# Minibinder design against a Campylobacter concisus DUF1566 domain-containing protein

Target, the DUF1566 domain-containing protein (possibly a single domain of it): HAEELSTACYRDNDKNVVICSEKKLGRLMWQDEKQSFQGTWEQAQEYCKIVNLAGYRDWRLPTETELLSITERSNPALNTAFKYIADPKYSDYWSQTKYAIGSSYPWFVGFSLGYAGWNCVYCRLFVRCVRQY

Starting minibinder: MSKVSKEEIRKAALEKMKEYEKKGSELVSPLSSLMAVLLSGGDDEVDLDDPELKELLEKFFDMYDEEEKEKLKEALEEIIKKAR

In silico complex, binder last:
């Protein structure tokens, strides 16, 4: 019996989104497009606000916990319902979660190996927007 | 000793990251990712002899060319030394 986060996902191939269900996070719809936006932390937040995908405009940058919910023990360490990952070498994705020590270092999740950390706000990471479904 | 405080590692790592930022080094993000790998998990300490951690670090370093890998390993050694 696994005690880890259990997330069930399926992909809507026509709309380029993945819908994931997790007990505590509920139903989330994730962007899954061939091209991934890359930018600073501020640009990442602005980008998600303007995304128009699957007929929705209420996209946002995910929390660290939400990003972790789609990690898996796979290669790459991303839930297998997802079709796209931005870069095999630099698969680090911004979260909206701020690191309590040094507010200049928001959290990110890396999907090459499945890790979480904090990075400089001016560093350029990838973005996978999310919305409540 | 094989176990090192995560808090001391974070402090040393932040100092090193600030140093790299000041120099305009392209190693800031790789160093951040390295620290993410090193500090993964829920414990308050890192066990440097943990075989699972060693395997993960090997996979991480394999993503970089030899010059980048060497610089990141030197930074890691300095960070660990300072954290002790």
């Amino acid at each position: 019996h696994a005690e880890e986060l259990s997330t069930a996902c399926y992909r809507d191939n026509d709309k380029n989104v993945v819908i994931c269900s997790e007990k505590k996070l509920g139903r989330l719809m994730w962007q899954d497009e061939k091209q991934s936006f890359q930018g600073t932390w501020e640009q990442a937040q602005e980008y998600c606000k303007i995304v128009n995908l699957a007929g929705y405009r209420d996209w946002r940058l995910p929390t660290e916990t939400e990003l972790l919910s789609i990690t898996e023990r796979s290669n790459p360490a991303l839930n297998t319902a997802f079709k796209y990952i931005a870069d095999p070498k630099y698969s680090d994705y911004w979260s909206q979660t701020k690191y309590a020590i040094g507010s200049s270092y928001p959290w990110f999740v890396g999907f090459s190996l499945g890790y979480a950390g904090w990075n400089c706000v001016y560093c350029r990471l990838f973005v996978r927007c999310v919305r409540q479904y | 000793m094989s176990k090192v405080s995560k808090e001391e590692i974070r402090k040393a790592a932040l100092e090193k990251m600030k140093e790299y930022e000041k120099k305009g080094s392209e190693l800031v993000s790789p160093l951040s990712s390295l620290m993410a790998v090193l500090l993964s998990g829920g414990d308050d300490e890192v066990d440097l002899d943990d075989p699972e951690l060693k395997e993960l670090l090997e996979k991480f370093f394999d993503m970089y060319d030899e010059e980048e890998k060497e610089k990141l390993k030197e930074a890691l050694e300095e960070i660990i030394k300072k954290a002790r």

All structures and outcomes here are computed predictions, not measurements.

Trial 1. A36K/V37E/K59M made the binder's predicted affinity decrease sharply. A36 and V37, on helix 2, had rested against target Y115, and K59, on helix 3, against target L113. The variant could not be placed reliably on the target. Long, charged side chains may have been a poor fit against the aromatic ring, though no mutation was tested alone. The starting design remained the parent sequence.

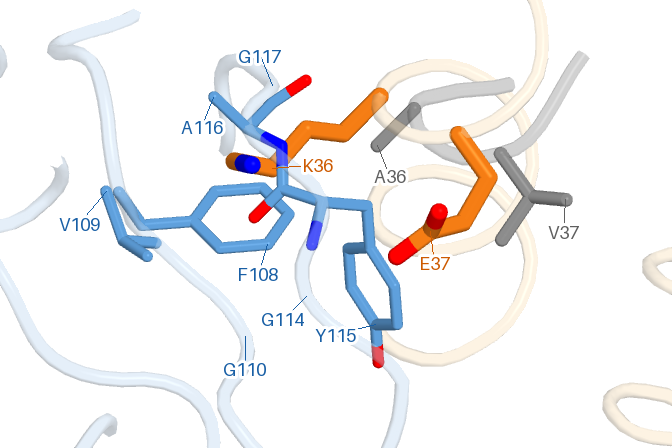
A36K/V37E overlaid on the earlier pose near target F108, Y115 and A116, with old side chains gray, new ones orange and target residues blue. Throughout, dashed lines are the polar contacts of just the one model drawn; some don't hold up in repeat predictions, and the text doesn't count them.

Trial 2. S33R was predicted to bind better. On helix 2, the serine had hydrogen-bonded to target D92 and touched target Y115. The arginine formed a salt bridge with D92 and lay against target Y90. Pairing a positive charge with the aspartate probably outweighed the loss of binder K59's contact with target L113. This variant became the parent sequence.

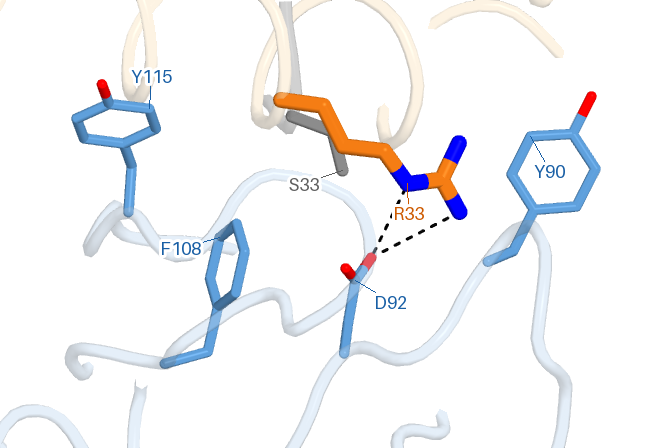
S33R with target Y90, D92, F108 and Y115.

Trial 3. M17E/R33S/A36G/M63K underperformed badly in silico and gave no dependable pose. Reverting R33 removed the salt bridge with target D92. Charges also replaced M17 on helix 1, which had lain against target Y105 and W118, and M63 on helix 3, which had lain against target Y90. A36 had made only marginal contact. The lost charge pair and the lost hydrophobic packing could both have contributed.

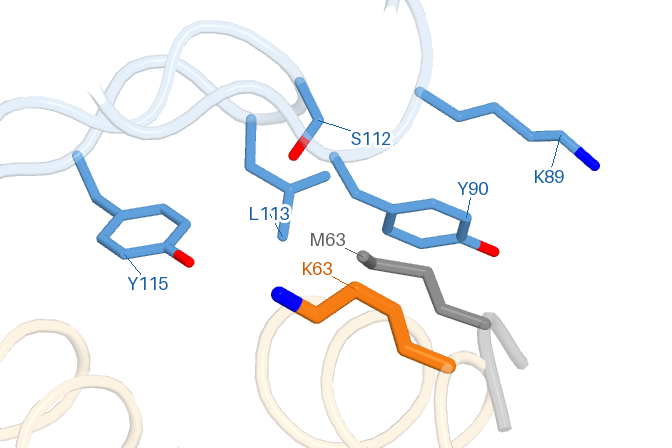
M63K with target K89, Y90, S112 and L113.

Trial 4. M17F/M35I/A36G/L56R increased predicted affinity. F17 kept the methionine's contacts with target Y105 and W118 and added target N119, plausibly because a broad ring suits this aromatic patch. On helix 2, I35 preserved packing against W118, and G36 stayed in only light contact with target Y115, A116 and G117. On helix 3, R56 traded the leucine's contact with Y115 for hydrogen bonds to the backbone of target L113 and G114. Binder E52 also gained a salt bridge with target R73, and binder K59 returned to L113. The credit could not be divided, and all four mutations entered the parent sequence.

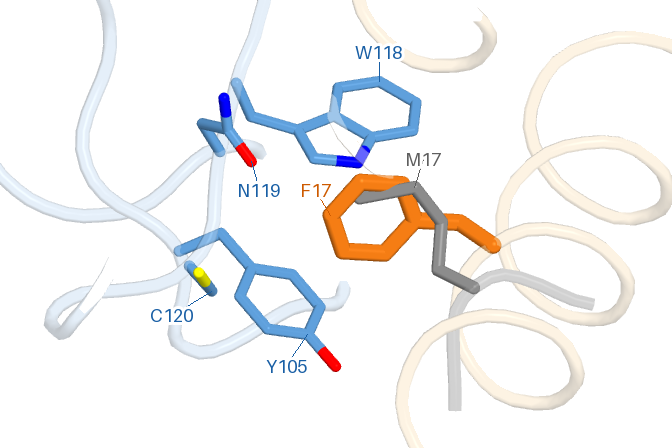
M17F with target Y105, W118, N119 and C120.

Trial 5. F17L/K18Q/V37A/M63F was predicted to bind much worse. L17 only grazed target Y105 and W118, while Q18 still touched Y105 and A37 still touched target Y115. F63 shifted toward target S112 and L113, giving up the methionine's packing and backbone hydrogen bond with target Y90. The salt bridge from binder E52 and the bond from binder R56 to L113 also disappeared, suggesting disruption along both helix 1 and helix 3.

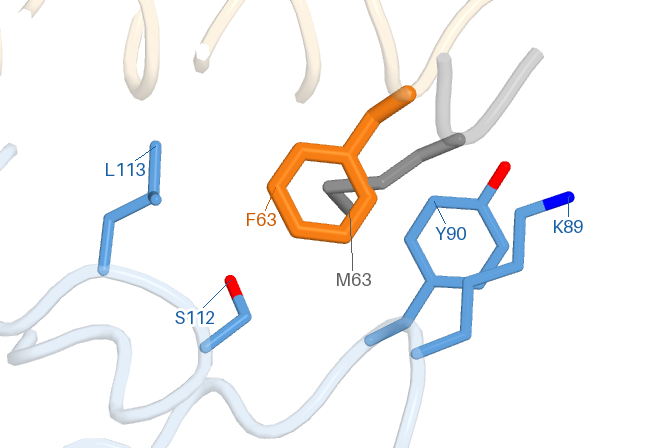
M63F with target K89, Y90, S112 and L113.

Trial 6. S25A left predicted affinity essentially unchanged. Neither side chain at this loop position made lasting contact with the target. Binder R10 lost its contact with target W118, and binder K18 its contact with target Y105, at no evident cost. The mutation was not kept.

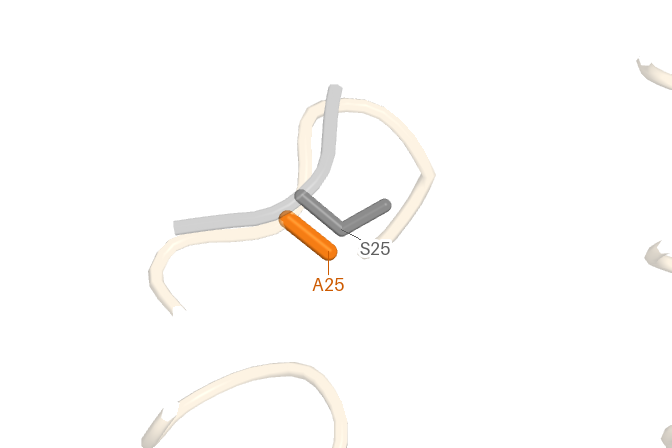
S25A, with no target residue close enough to be drawn.

Trial 7. S29D underperformed the parent sequence in silico. The aspartate, on helix 2, retained the serine's hydrogen bond to target N119. Binder R10 lost contact with target W118, but that had been harmless in trial 6, so the contacts did not explain the decline. A negative charge may simply have been less welcome here than a neutral hydroxyl.

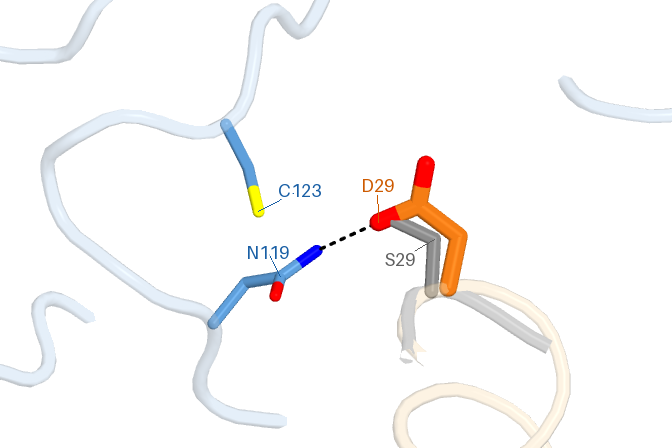
S29D with target N119 and C123.

Trial 8. With L14M/G36E/V37S/Y64W, predicted affinity fell steeply, and no reliable pose emerged. L14, on helix 1, had packed against target S103, Y105 and W118, V37 against target Y115, and the loop residue Y64 against target Y90. G36 had faced the target strand from Y115 to G117, where a glutamate may have lacked room. As in trial 1, a long, charged residue at 36 came with a polar one at 37, so their effects could not be separated.

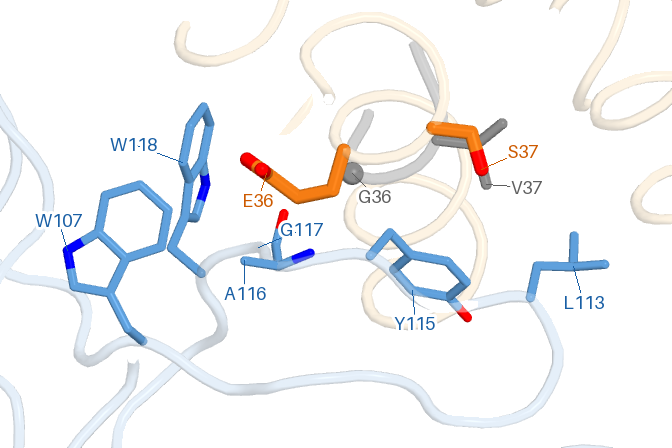
G36E/V37S overlaid on the earlier pose near target Y115, A116, G117 and W118.

Trial 9. S29D/K69A/L76K was predicted to bind worse. D29 again hydrogen-bonded to target N119, while positions 69 and 76, on helix 4, had no persistent target contact before or after. Since S29D alone had given a similar result, it was probably responsible.

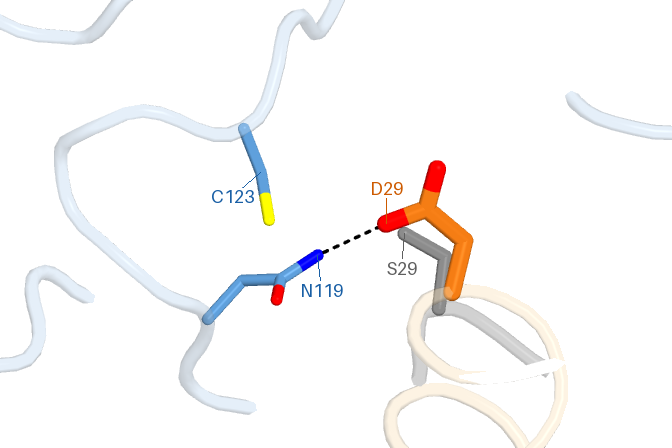
S29D with target N119 and C123.

Trial 10. S32A performed about as well as the parent sequence in silico. On helix 2, the serine had touched target F108 and hydrogen-bonded to the backbone of target W118. Alanine lost that bond but packed against F108 and target N119, suggesting that a small side chain was sufficient without the hydroxyl. The parent sequence stayed as it was.

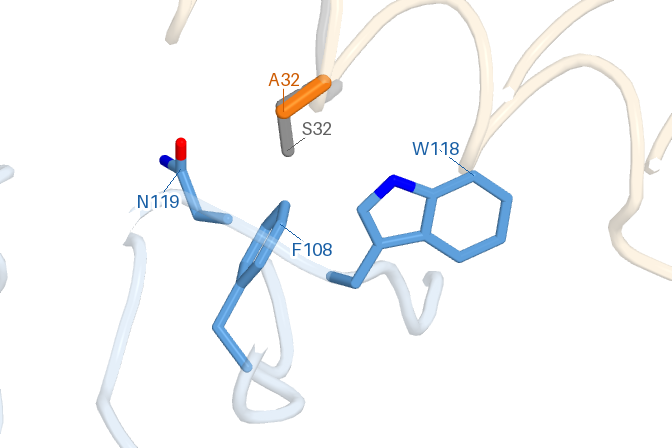
S32A with target F108, W118 and N119.

Trial 11. R33E/E52K/F60P caused a large decrease in predicted affinity and left the pose uncertain. The charge reversals put an acid where R33 had paired with target D92 and a base where E52 had paired with target R73, probably turning attraction into repulsion. F60 had only brushed target L113, but a proline there could have distorted helix 3.

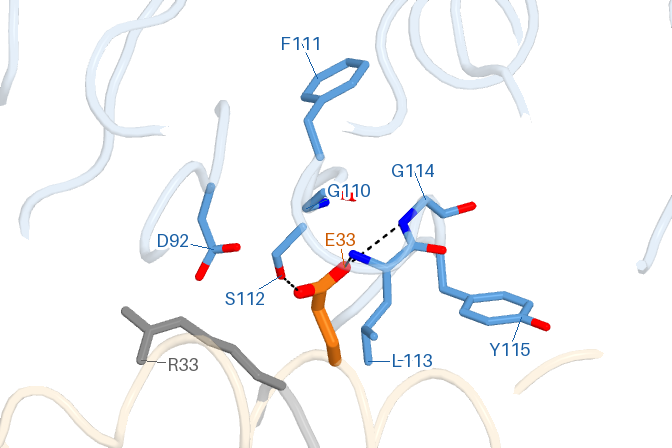
R33E with target D92, S112, L113 and Y115.

Trial 12. F17V was predicted to bind far worse. Valine still reached target W118 but lost the phenylalanine's contacts with target Y105 and N119. Binder R10 and I35 also came away from W118, and a new contact there from binder A13 did not compensate. This single mutation suggested that position 17 needed a side chain large enough to span the aromatic patch, consistent with the weak contacts of L17 in trial 5.

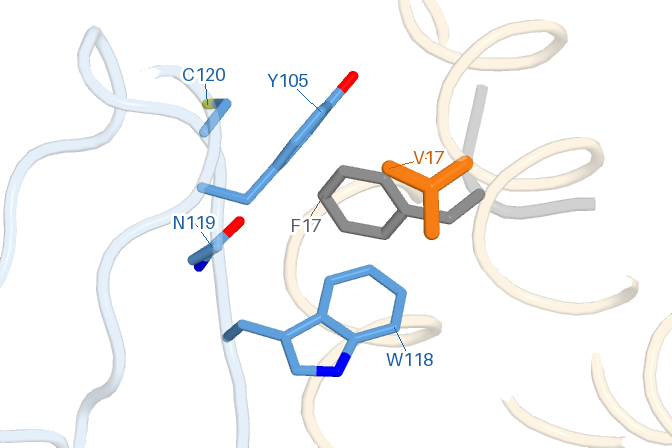
F17V with target Y105, W118, N119 and C120.

Trial 13. L14E/R33P/L39F/S40T underperformed by a wide margin in silico. E14 gained a hydrogen bond to target Y99 but left target Y105. P33 touched target F108 and Y115, yet gave up the salt bridge with target D92 and may have strained helix 2. F39 lost the leucine's slight contact with target W118, and T40, in the following loop, remained peripheral. Binder S29's hydrogen bond to target N119 and binder R56's to target G114 vanished too, so the damage appeared widespread.

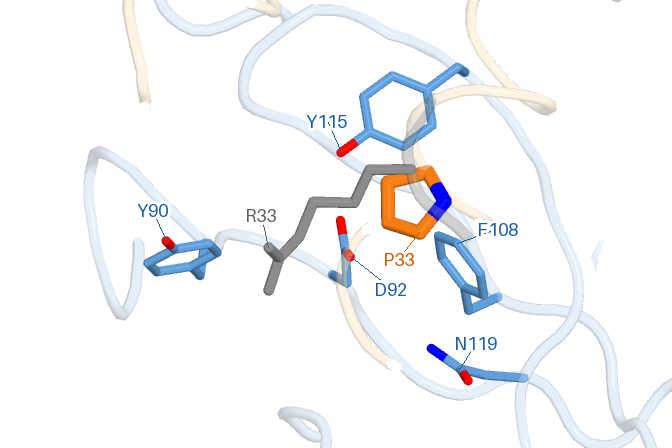
R33P with target Y90, D92, F108 and Y115.

Trial 14. For S32G/R56L/M63F, predicted affinity decreased greatly. G32 lost the hydrogen bond to target W118 and, unlike A32 in trial 10, scarcely touched target F108. L56 could not reproduce the arginine's bonds to the backbone of target L113 and G114, and binder E52 lost its salt bridge. F63 kept its hold on target K89 and Y90 and added target S112 and L113, so the losses around positions 32 and 56 were the more visible explanation.

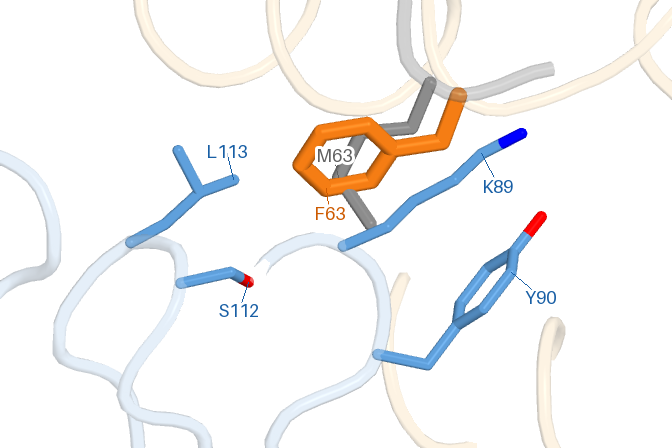
M63F with target K89, Y90, S112 and L113.

Trial 15. S29R was predicted to bind much worse. The arginine abandoned the serine's hydrogen bond to target N119 for a salt bridge with target D92, already the partner of binder R33. It may have crowded that site. With aspartate also faring poorly, position 29 appeared to prefer a small, uncharged polar residue.

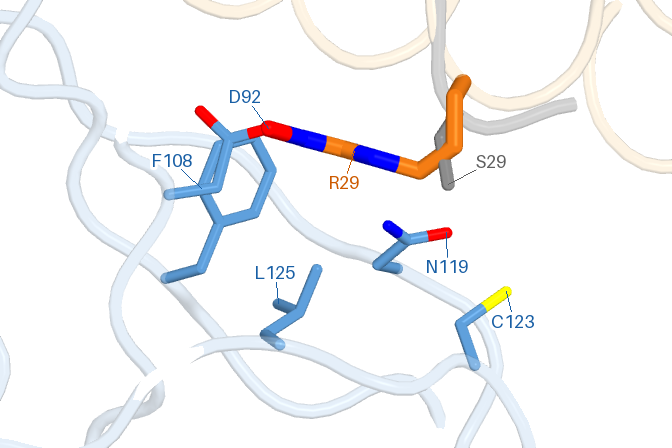
S29R with target D92, F108 and N119.

Trial 16. F17V/K18V/S29R/E52D heavily underperformed in silico, with no trustworthy pose. F17V and S29R had each been very costly alone and probably sufficed to explain this. Any further effect of shortening K18, which had touched target Y105, or E52, which had paired with target R73, could not be distinguished.

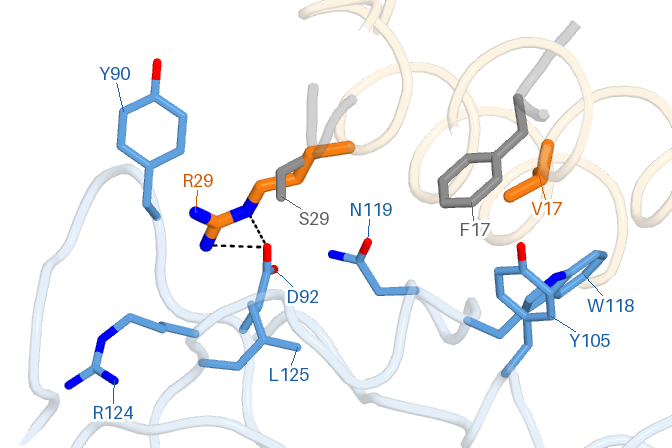
F17V/S29R with target D92, Y105, W118 and N119.

Trial 17. S32Q/R33Y/R56W sharply lowered predicted affinity, and the binder found no convincing placement. Aromatic rings replaced the arginines that had bonded to target D92 and to the backbone of target L113 and G114. Glutamine also added bulk beside target F108. Lost polar bonds and crowding were both plausible causes.

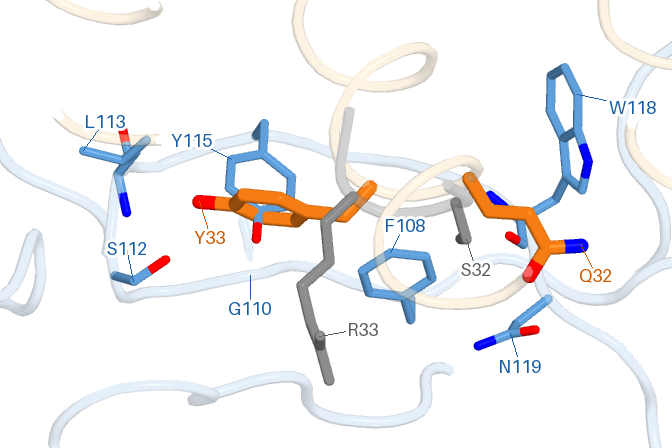
S32Q/R33Y overlaid on the earlier pose near target F108, Y115, W118 and N119.

Trial 18. F17Y/I35S/V37F/E52N was predicted to bind far worse. Y17 kept the packing against target Y105 and W118 and hydrogen-bonded to target N119 and the backbone of target C120. F37 touched target L113 as well as Y115. However, S35 hardly reached W118, and N52 lost the salt bridge with target R73. Those losses may have outweighed the new contacts, although the tyrosine was never assessed alone.

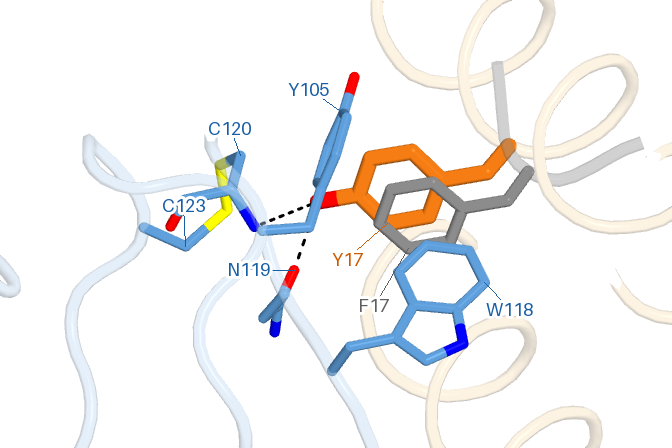
F17Y with target Y105, W118, N119 and C120.

Trial 19. V28L/S32A/L76K outperformed the parent sequence in silico. On helix 2, V28 had only skimmed target N119 and C123, whereas the longer L28 packed against target C120. A32 kept the contact with target F108 without the serine's hydrogen bond, and K76 stayed away from the interface. Binder R56 also gained packing against target L113. Because S32A alone had been neutral, V28L was the likeliest contributor, though it was not isolated. All three mutations were kept.

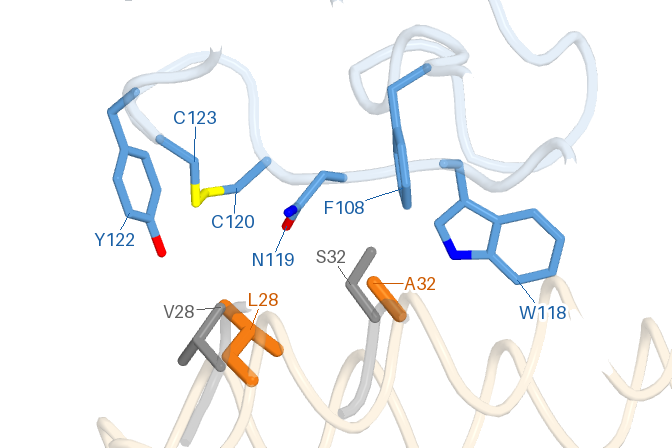
V28L/S32A with target F108, N119, C120 and C123.

The trial 19 variant was the best design overall. It carried M17F/V28L/S32A/S33R/M35I/A36G/L56R/L76K, had a confidently modelled interface and was predicted to bind far better than the starting design.

Final sequence: MSKVSKEEIRKAALEKFKEYEKKGSELLSPLARLIGVLLSGGDDEVDLDDPELKERLEKFFDMYDEEEKEKLKEAKEEIIKKAR

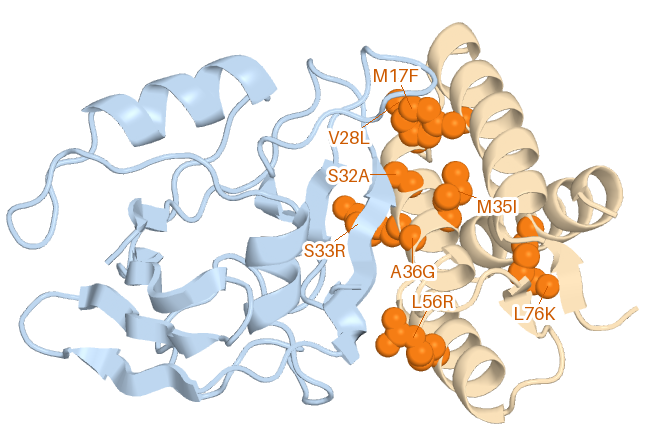
The final complex, with the target pale blue, the binder pale orange and side chains that differ from the start as orange spheres.

The predictions favored a binder that covered target Y105 and W118 with hydrophobic side chains, above all F17, supported by L14 and I35. On helix 2, they favored arginine at 33 for target D92, serine at 29 for target N119, and serine or alanine at 32 against target F108. Evidence from combined mutations also supported leucine at 28 against target C120, a very small residue at 36 and valine at 37 against target Y115. On helix 3, the best design paired E52 with target R73, R56 with the backbone of target L113 and G114, and M63 with target K89 and Y90.

The clearest changes to avoid were shrinking F17 to valine and putting either charge at 29. Long, charged residues at 36, reversed salt-bridge charges and prolines within the contacting helices appeared only in combinations, all of which were predicted to bind much worse.